User: The target is a bacterial transposase IS200-like domain-containing protein, possibly just one domain of it. What site does my nanobody face?

Target sequence: MVRFRRNLVPGGTYFFTVTLRDRRSRRLTEHIDLLRTSFREVRAAHPFDILAAVVLPEHLHIVLTLPENDADYSGRWKAIKGGFSRALVKSGVPLQKDRRGEYRFWRRRFWEHTIRDEADLETHVNYVHYNPVKHGWVTRVADWPYSSFHRYVRLGWANEEWAADPGEFKDQAFGEPDDP

Starting nanobody: EVQLVESGGGVVQPGRSLRLSCAASGFTLKVYGMHWVRQAPGKGLEWIGNIEDGGFIFYNPSLKSLVTISRDDSTNTLYLQMNSLRAEDTAIYYCARDESGFFYNYRGRRYLDSWGKGTLVTVSS

A model of the two together, with the target as the first chain:
């Protein structure tokens, strides 16, 4: 369950699924500190608020809000992806460049869904937190470390033993291969 | 260079209020977690509370009725408001930066990677 003060959501709110080209990769979680740094640098230069997020080894889901009158999530994603890829290369991970000079690491396209109302927000936040269980990495949502769920528990917005009702997601797409 | 400079300490009478400031430079304060911690004479560190990079604020339950944490992003400054001060509130007050971010590893150790030098608050008649 997500709780917001009405005046704390000033811009458009979006759900994203962003994915590595190699679905067997574990780079996102192996280098979580570099990913966190890339998000932090982009947020400092191009503000946005993260409402919920989860990082799996080879893809991530995030719900974020852009500032009022700013819809440039594409520029933000380009900066985040680029920052992480450059940090990986600097750390010694070999990545190849494409003919445009960009690293061949991320899938070029990402999934986007504009959040329409509170029920839609709650469904997407629940999907974010449930995702590691959906993918079989853990049996309990609370056992996945790379998740905003722990903040929700600290805030009293979620019970540590919370488990999703998978039926909540059956008729909706979230940018994954098993979408309806 | 990352720097944190506390100010606003001094001698204050019991029952009064005091607002401490923590000026940050070398980084954007709002994209990090920030903490207030104090150390009374002869005692260990006592956590007062924090403001997370998303703006959520948490307090030590024993202090929550006496303190308020806030942040001014335009001046890159963290604040601690303290009310109804008592002799036991005499301490050095520190601000500190938290390396943990929104992808918080709950099972991981919190790491306060940068500290100010502190500002002394003395509550005395």

Reply: The modelled site is largely helical. It combines target arginines, including R36, R40, R43, R151 and R154, with hydrophobic residues such as F39, I50, V55, L155 and W157. Numbering runs sequentially along each chain, without an antibody scheme. All structures and binding effects here, however plausible, are computed rather than measured.

User: The first round is K30R in CDR1. What does it do?

Reply: Binder K30 only grazes target P47. With arginine, predicted affinity rises, and this becomes the best design so far. R30 hydrogen-bonds to the backbone of target R43 and A44, probably because its branched guanidinium group can reach neighbouring carbonyls together.

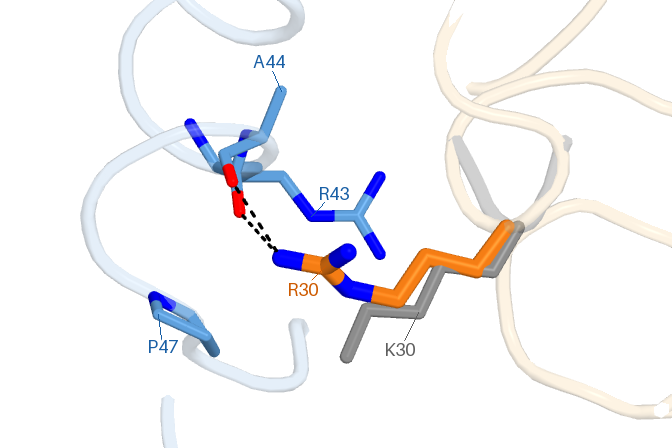
K30R near target R43, A44 and P47, with the old side chain gray, the new one orange and target residues blue. These views use one predicted model apiece and draw its polar contacts as dashes; only those that persist from model to model count as bonds in the text.

User: What about F103M in CDR3?

Reply: Binder F103 rests against target I32, F39, A53 and V55. The prediction is essentially unchanged, so phenylalanine stays. M103 contacts target I32, L35, R36 and V55, and its backbone hydrogen-bonds to R36. The flexible side chain seems to trade one set of contacts for a comparable one.

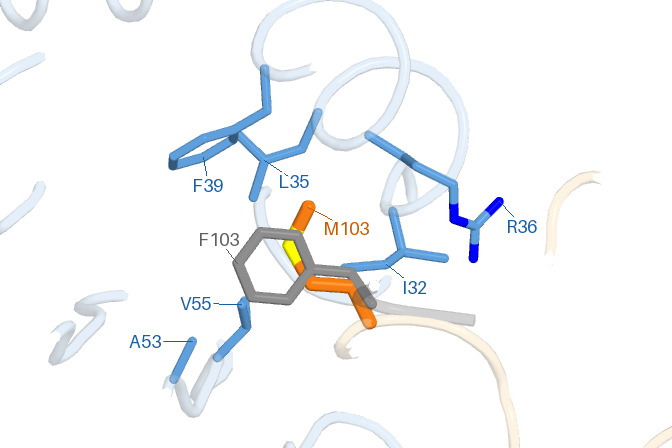
F103M among target I32, L35, R36, F39, A53 and V55.

User: And Y106P+R110Y?

Reply: In CDR3, Y106 lies against target P145, while R110 sits near the like-charged target R154. The pair comes out ahead in the prediction and is carried forward. P106 has no lasting target contact, and Y110 just brushes R154. Relief of charge repulsion is a plausible reason, though proline may also stiffen the loop, and their effects cannot be separated.

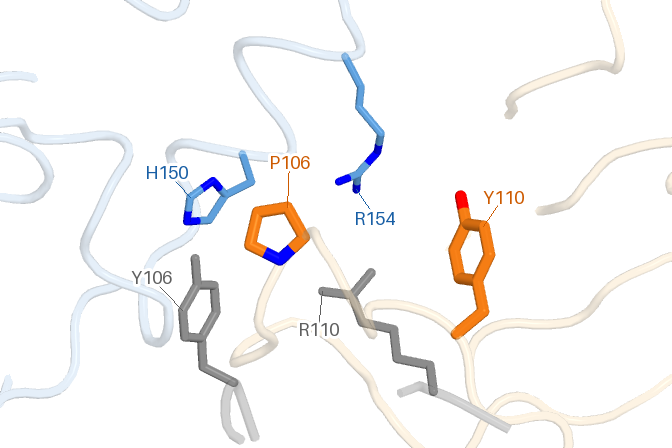
Y106P+R110Y near target H150 and R154, with the old binder laid onto the new pose.

User: How does D98S fare?

Reply: D98, in CDR3, hardly reaches target R40. Predicted affinity holds level, and the mutation is not kept. S98 makes no consistent target contact. Binder Y32 and Y110 gain hydrogen bonds to target R40 and R154 respectively, but binder V31 loses its backbone bond to R40, and E99 loses those to R36 and R40. These shifts may cancel.

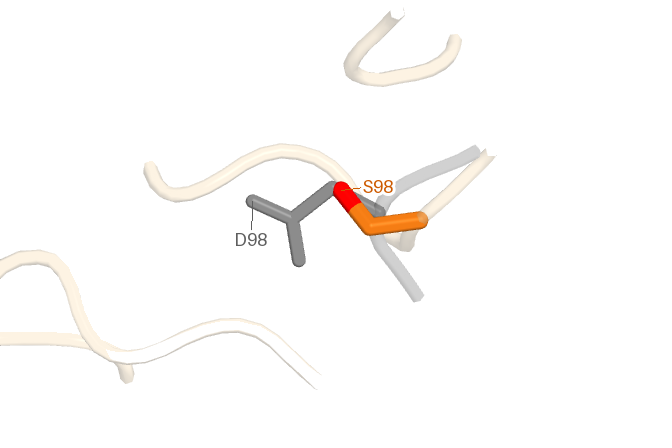
D98S, with no target residue close enough to draw.

User: What happens with E52D+F102I?

Reply: E52 in CDR2 leans on target R151 and forms salt bridges with it and R154. F102 in CDR3 touches target I50, A53 and R151. The variant is a better predicted binder and becomes the best design so far. D52 bridges only to R151, I102 fits against target I50, S148 and R151, and binder D53 loses its salt bridge with target R43. The smaller side chains may fit more comfortably around R151, but the contacts do not clearly explain the gain or assign it to either mutation.

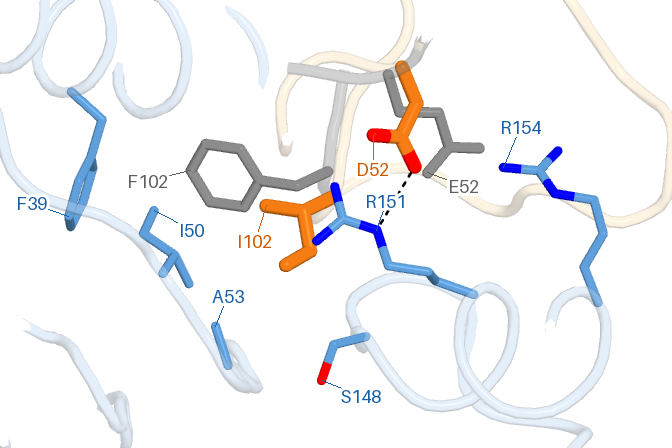
E52D+F102I with target I50, A53, S148, R151 and R154.

User: Where does G101S+Y110F land?

Reply: Binder G101 skims target R36 and R40, and Y110 now hydrogen-bonds to target R154. The predicted effect is negative, so neither is adopted. S101 presses against R36, and F110 against R154, which gains a hydrogen bond from binder N50. Losing the tyrosine hydroxyl or glycine's backbone freedom could account for the decline.

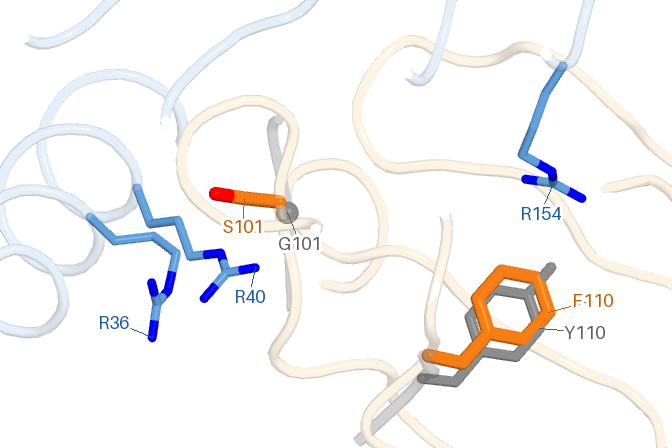
G101S+Y110F beside target R36, R40 and R154.

User: What does R30I+D53S do?

Reply: Binder R30 bonds to the backbone of target R43 and A44 and touches P47. D53, in CDR2, makes a backbone hydrogen bond to target R43 and a salt bridge with R151. Predicted affinity falls sharply, and the pair is dropped. The variant cannot be placed reliably on the target. Isoleucine lacks arginine's hydrogen-bond donors and serine lacks aspartate's charge, so both loops may lose an anchor.

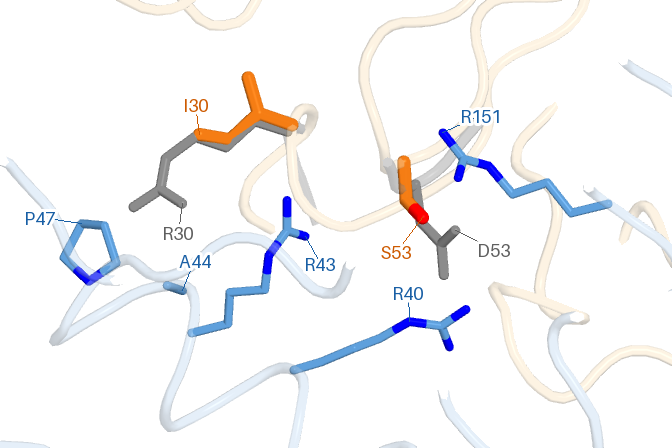
R30I+D53S with target R43, A44, P47 and R151.

User: And R107L?

Reply: R107, in CDR3, has no persistent partner on the target. The variant ties in the prediction, so arginine remains. L107 finds no partner either, suggesting that this position contributes little to the interface.

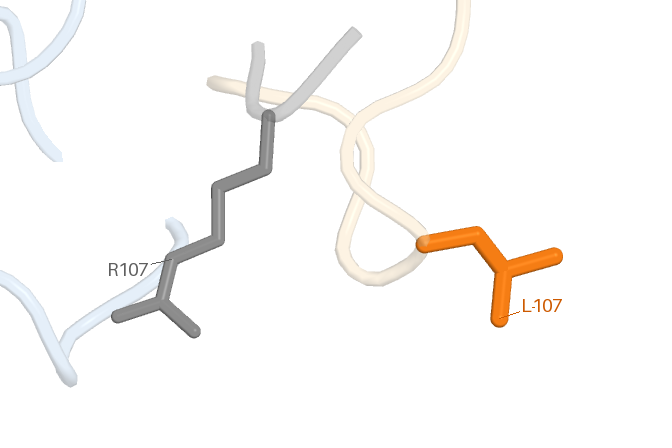
R107L, with the old binder laid onto the new pose and no target residue near enough to draw.

User: What about T28I+F103M?

Reply: T28 in CDR1 touches target A44, while binder F103 sits among target I32, F39, A53 and V55. The predicted effect is neutral, and the best design so far stands. I28 still touches A44, M103 contacts I32 and F39, and binder R30 slips off target P47. Both replacements seem to preserve enough nonpolar contact to be tolerated.

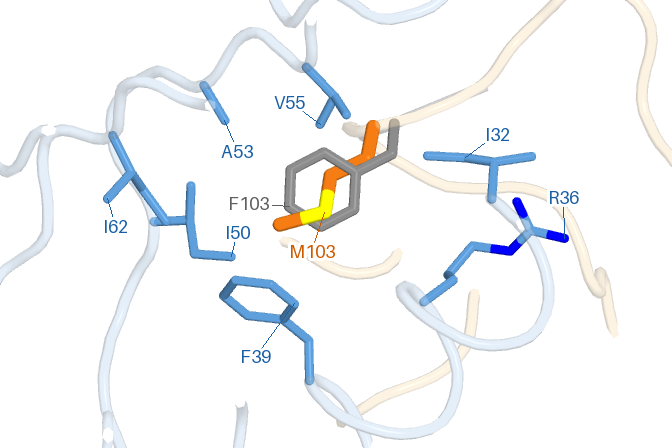
F103M with target I32, F39, A53 and V55.

User: How does F103Y compare?

Reply: Binder F103 starts from that same hydrophobic patch. Tyrosine gives a poorer predicted binder and is set aside. Y103 retains target I32, A53 and V55 but loses F39. Since methionine is tolerated here, the likely problem is fitting a polar hydroxyl, at the tip of a rigid ring, into nonpolar surroundings.

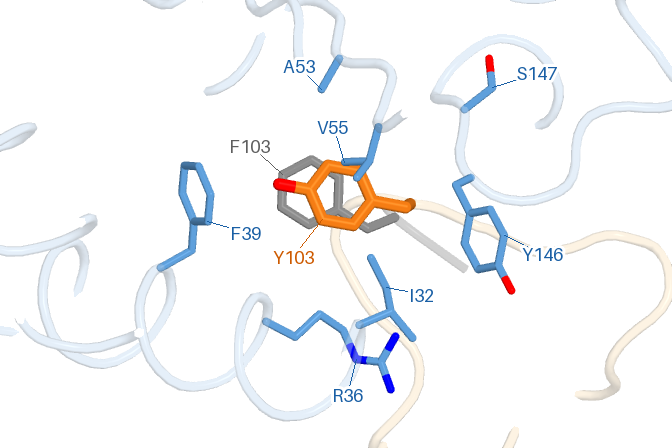
F103Y among target I32, F39, A53 and V55.

User: What comes of F56M+D98T?

Reply: F56 in CDR2 lies against target R151, L155 and W157, and binder D98 is at the fringe of target R40. This pair comes out far behind in the prediction and is discarded. M56 keeps the same partners, while T98 has no stable one. Binder E99 and S100 lose backbone hydrogen bonds to target R36 and R40 respectively, and F103 loses target I32. Branched threonine may distort CDR3 in a way serine does not, or methionine may replace the flat ring poorly. This round cannot distinguish the two.

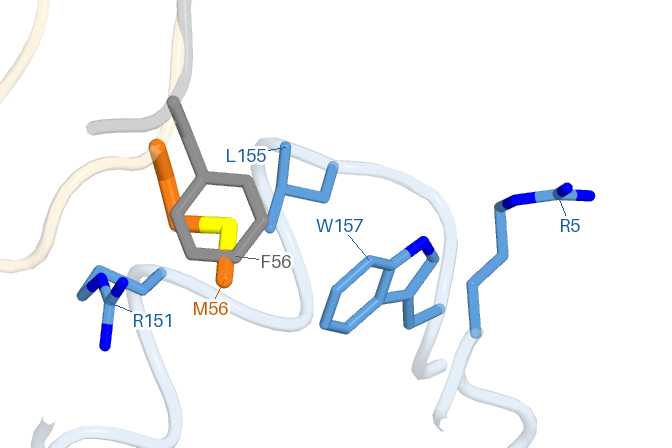
F56M beside target R151, L155 and W157.

User: And V31K+S100K?

Reply: V31 in CDR1 nestles against target R40, R43 and A44, and both it and S100 in CDR3 hydrogen-bond to R40 through their backbones. The predicted effect is strongly negative, so both original residues stay. No dependable bound structure emerges. Placing long, positive side chains beside the target's arginines probably brings repulsion and crowding, though either lysine could be the main cause.

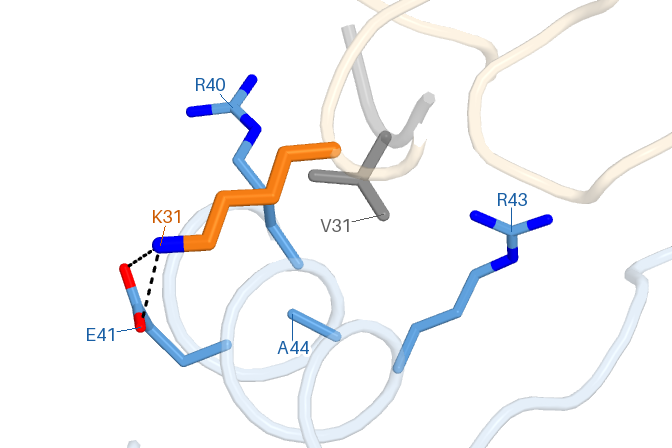
V31K near target R40, E41, R43 and A44.

User: What does E99Q change?

Reply: E99, in CDR3, forms salt bridges and backbone hydrogen bonds with target R36 and R40. Predicted affinity stays about the same, and glutamate is retained. Q99 hydrogen-bonds to R40 through both backbone and side chain, while binder R30 loses contact with target P47. A neutral polar group apparently serves about as well, perhaps because salt bridges carry a cost in shedding water.

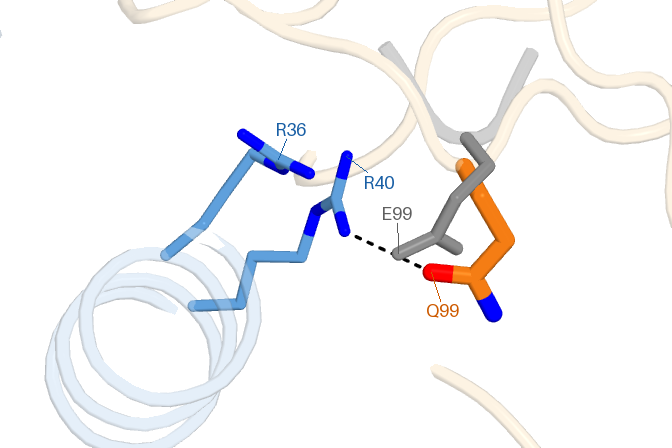
E99Q with target R36 and R40.

User: How about I102Y+Y110D?

Reply: Binder I102 contacts target I50, S148 and R151, and Y110 hydrogen-bonds to target R154. The variant comes out behind in the prediction and is not carried forward. Y102 touches I50 and R151 and hydrogen-bonds to R151 and the backbones of I50 and S148. D110 holds no steady contact, despite a charge complementary to R154. Aspartate may be too short, or the larger ring at 102 may cost more than its new bonds return.

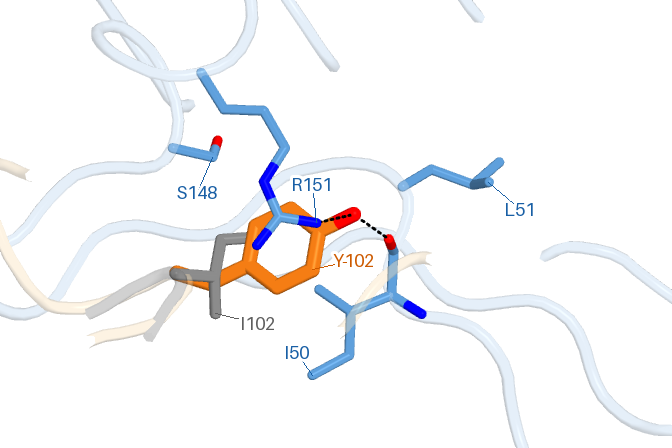
I102Y among target I50, L51, S148 and R151.

User: What is the result for V31M?

Reply: Binder V31 sits against target R40, R43 and A44, with its backbone bonded to R40. Predicted affinity falls, so valine stays. M31 preserves those contacts, but binder T28 loses A44, and R30 loses its hydrogen bonds to the target backbone. The longer side chain probably nudges its CDR1 neighbours out of place.

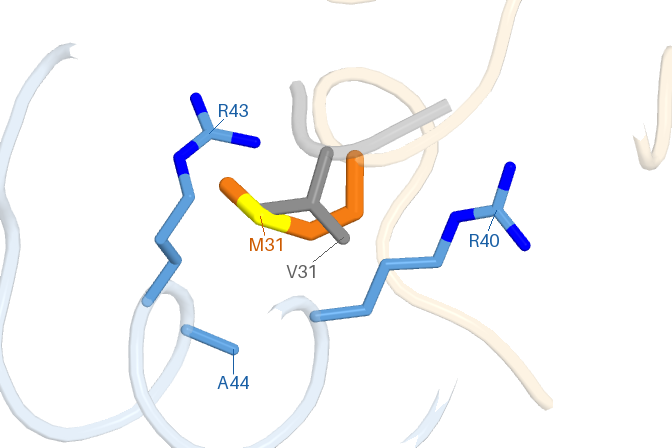
V31M beside target R40, R43 and A44.

User: And R30L?

Reply: Binder R30 hydrogen-bonds to the backbone of target R43 and A44 and rests on P47. The leucine variant is a much poorer predicted binder and is rejected. L30 makes only glancing contact with R43. As a single mutation, it supports the idea that arginine's reach and hydrogen bonding matter here.

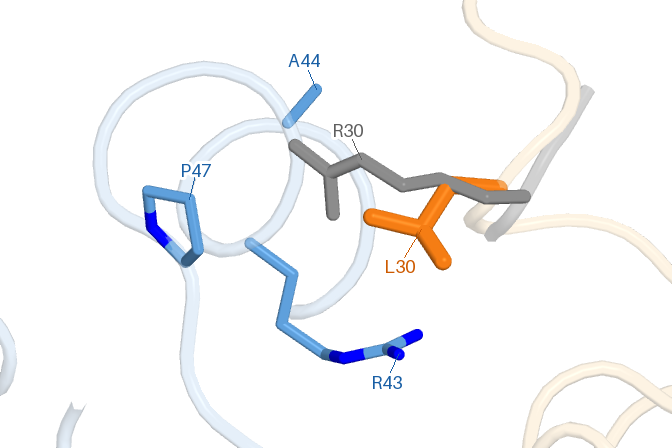
R30L near target R43, A44 and P47.

User: What happens with G101Y+P106W?

Reply: Binder G101 lightly touches target R36 and R40, and P106 has no regular target contact. The predicted effect is negative, leaving the best design so far unchanged. Y101 lies against target R36, F39, R40 and I50, while W106 finds no steady partner. Binder D52 and F103 add packing with target R151 and L35 respectively. These gains do not explain the result, but replacing glycine and proline might strain the loop.

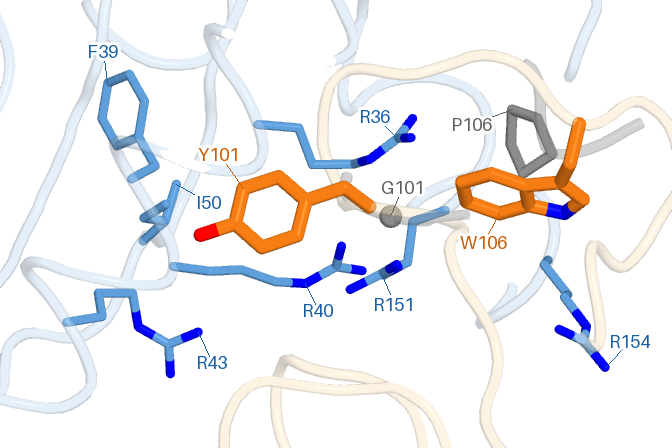
G101Y+P106W with target R36, F39, R40, I50 and R151.

User: How does D52S+F103A fare?

Reply: Binder D52 forms a salt bridge with target R151, and F103 covers target I32, F39, A53 and V55. Predicted affinity falls steeply, and neither mutation is kept. The bound arrangement is too uncertain to read contacts from. Serine removes a charge and alanine removes most of a hydrophobic side chain, so either loss, or both, could be responsible.

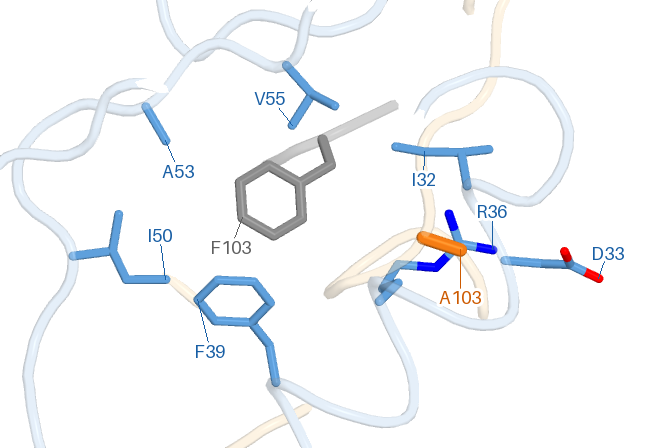
F103A near target I32, F39, A53 and V55, with the variant laid onto the earlier design's pose.

User: Which design is best overall?

Reply: The nanobody carrying K30R+E52D+F102I+Y106P+R110Y. It comes out far ahead of the start in the prediction, with a confidently modelled interface.

Final sequence: EVQLVESGGGVVQPGRSLRLSCAASGFTLRVYGMHWVRQAPGKGLEWIGNIDDGGFIFYNPSLKSLVTISRDDSTNTLYLQMNSLRAEDTAIYYCARDESGIFYNPRGRYYLDSWGKGTLVTVSS

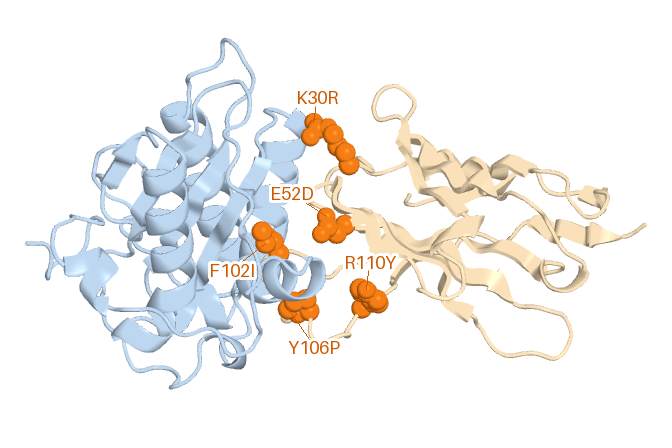
The final complex, with the target pale blue, the binder pale orange and side chains that differ from the start as orange spheres.

User: So what does this target want from a binder?

Reply: In CDR1, the predictions favor arginine at 30 to reach the backbone of target R43 and A44, with a compact valine beside it at 31. In CDR2, they favor a design with aspartates at 52 and 53 facing target R151, and phenylalanines at 56 and 58 around target L155. The evidence there is less direct, since 52, 53 and 56 change only in pairs and 58 is never varied.

In CDR3, the favored arrangement has the backbone at 99 and 100 holding target R40, with glutamate or glutamine at 99. Position 103 suits a sizeable nonpolar side chain, phenylalanine or methionine, against the patch around target I32. Paired mutations also point to glycine at 101, isoleucine at 102, proline at 106, and tyrosine at 110 facing target R154.

The predictions disfavor aliphatic residues at binder position 30, longer side chains at 31, tyrosine at 103, and probably positive charges next to target R40 or R154. Extra contacts alone do not ensure a better predicted binder, so check what each mutation does to the anchors around it.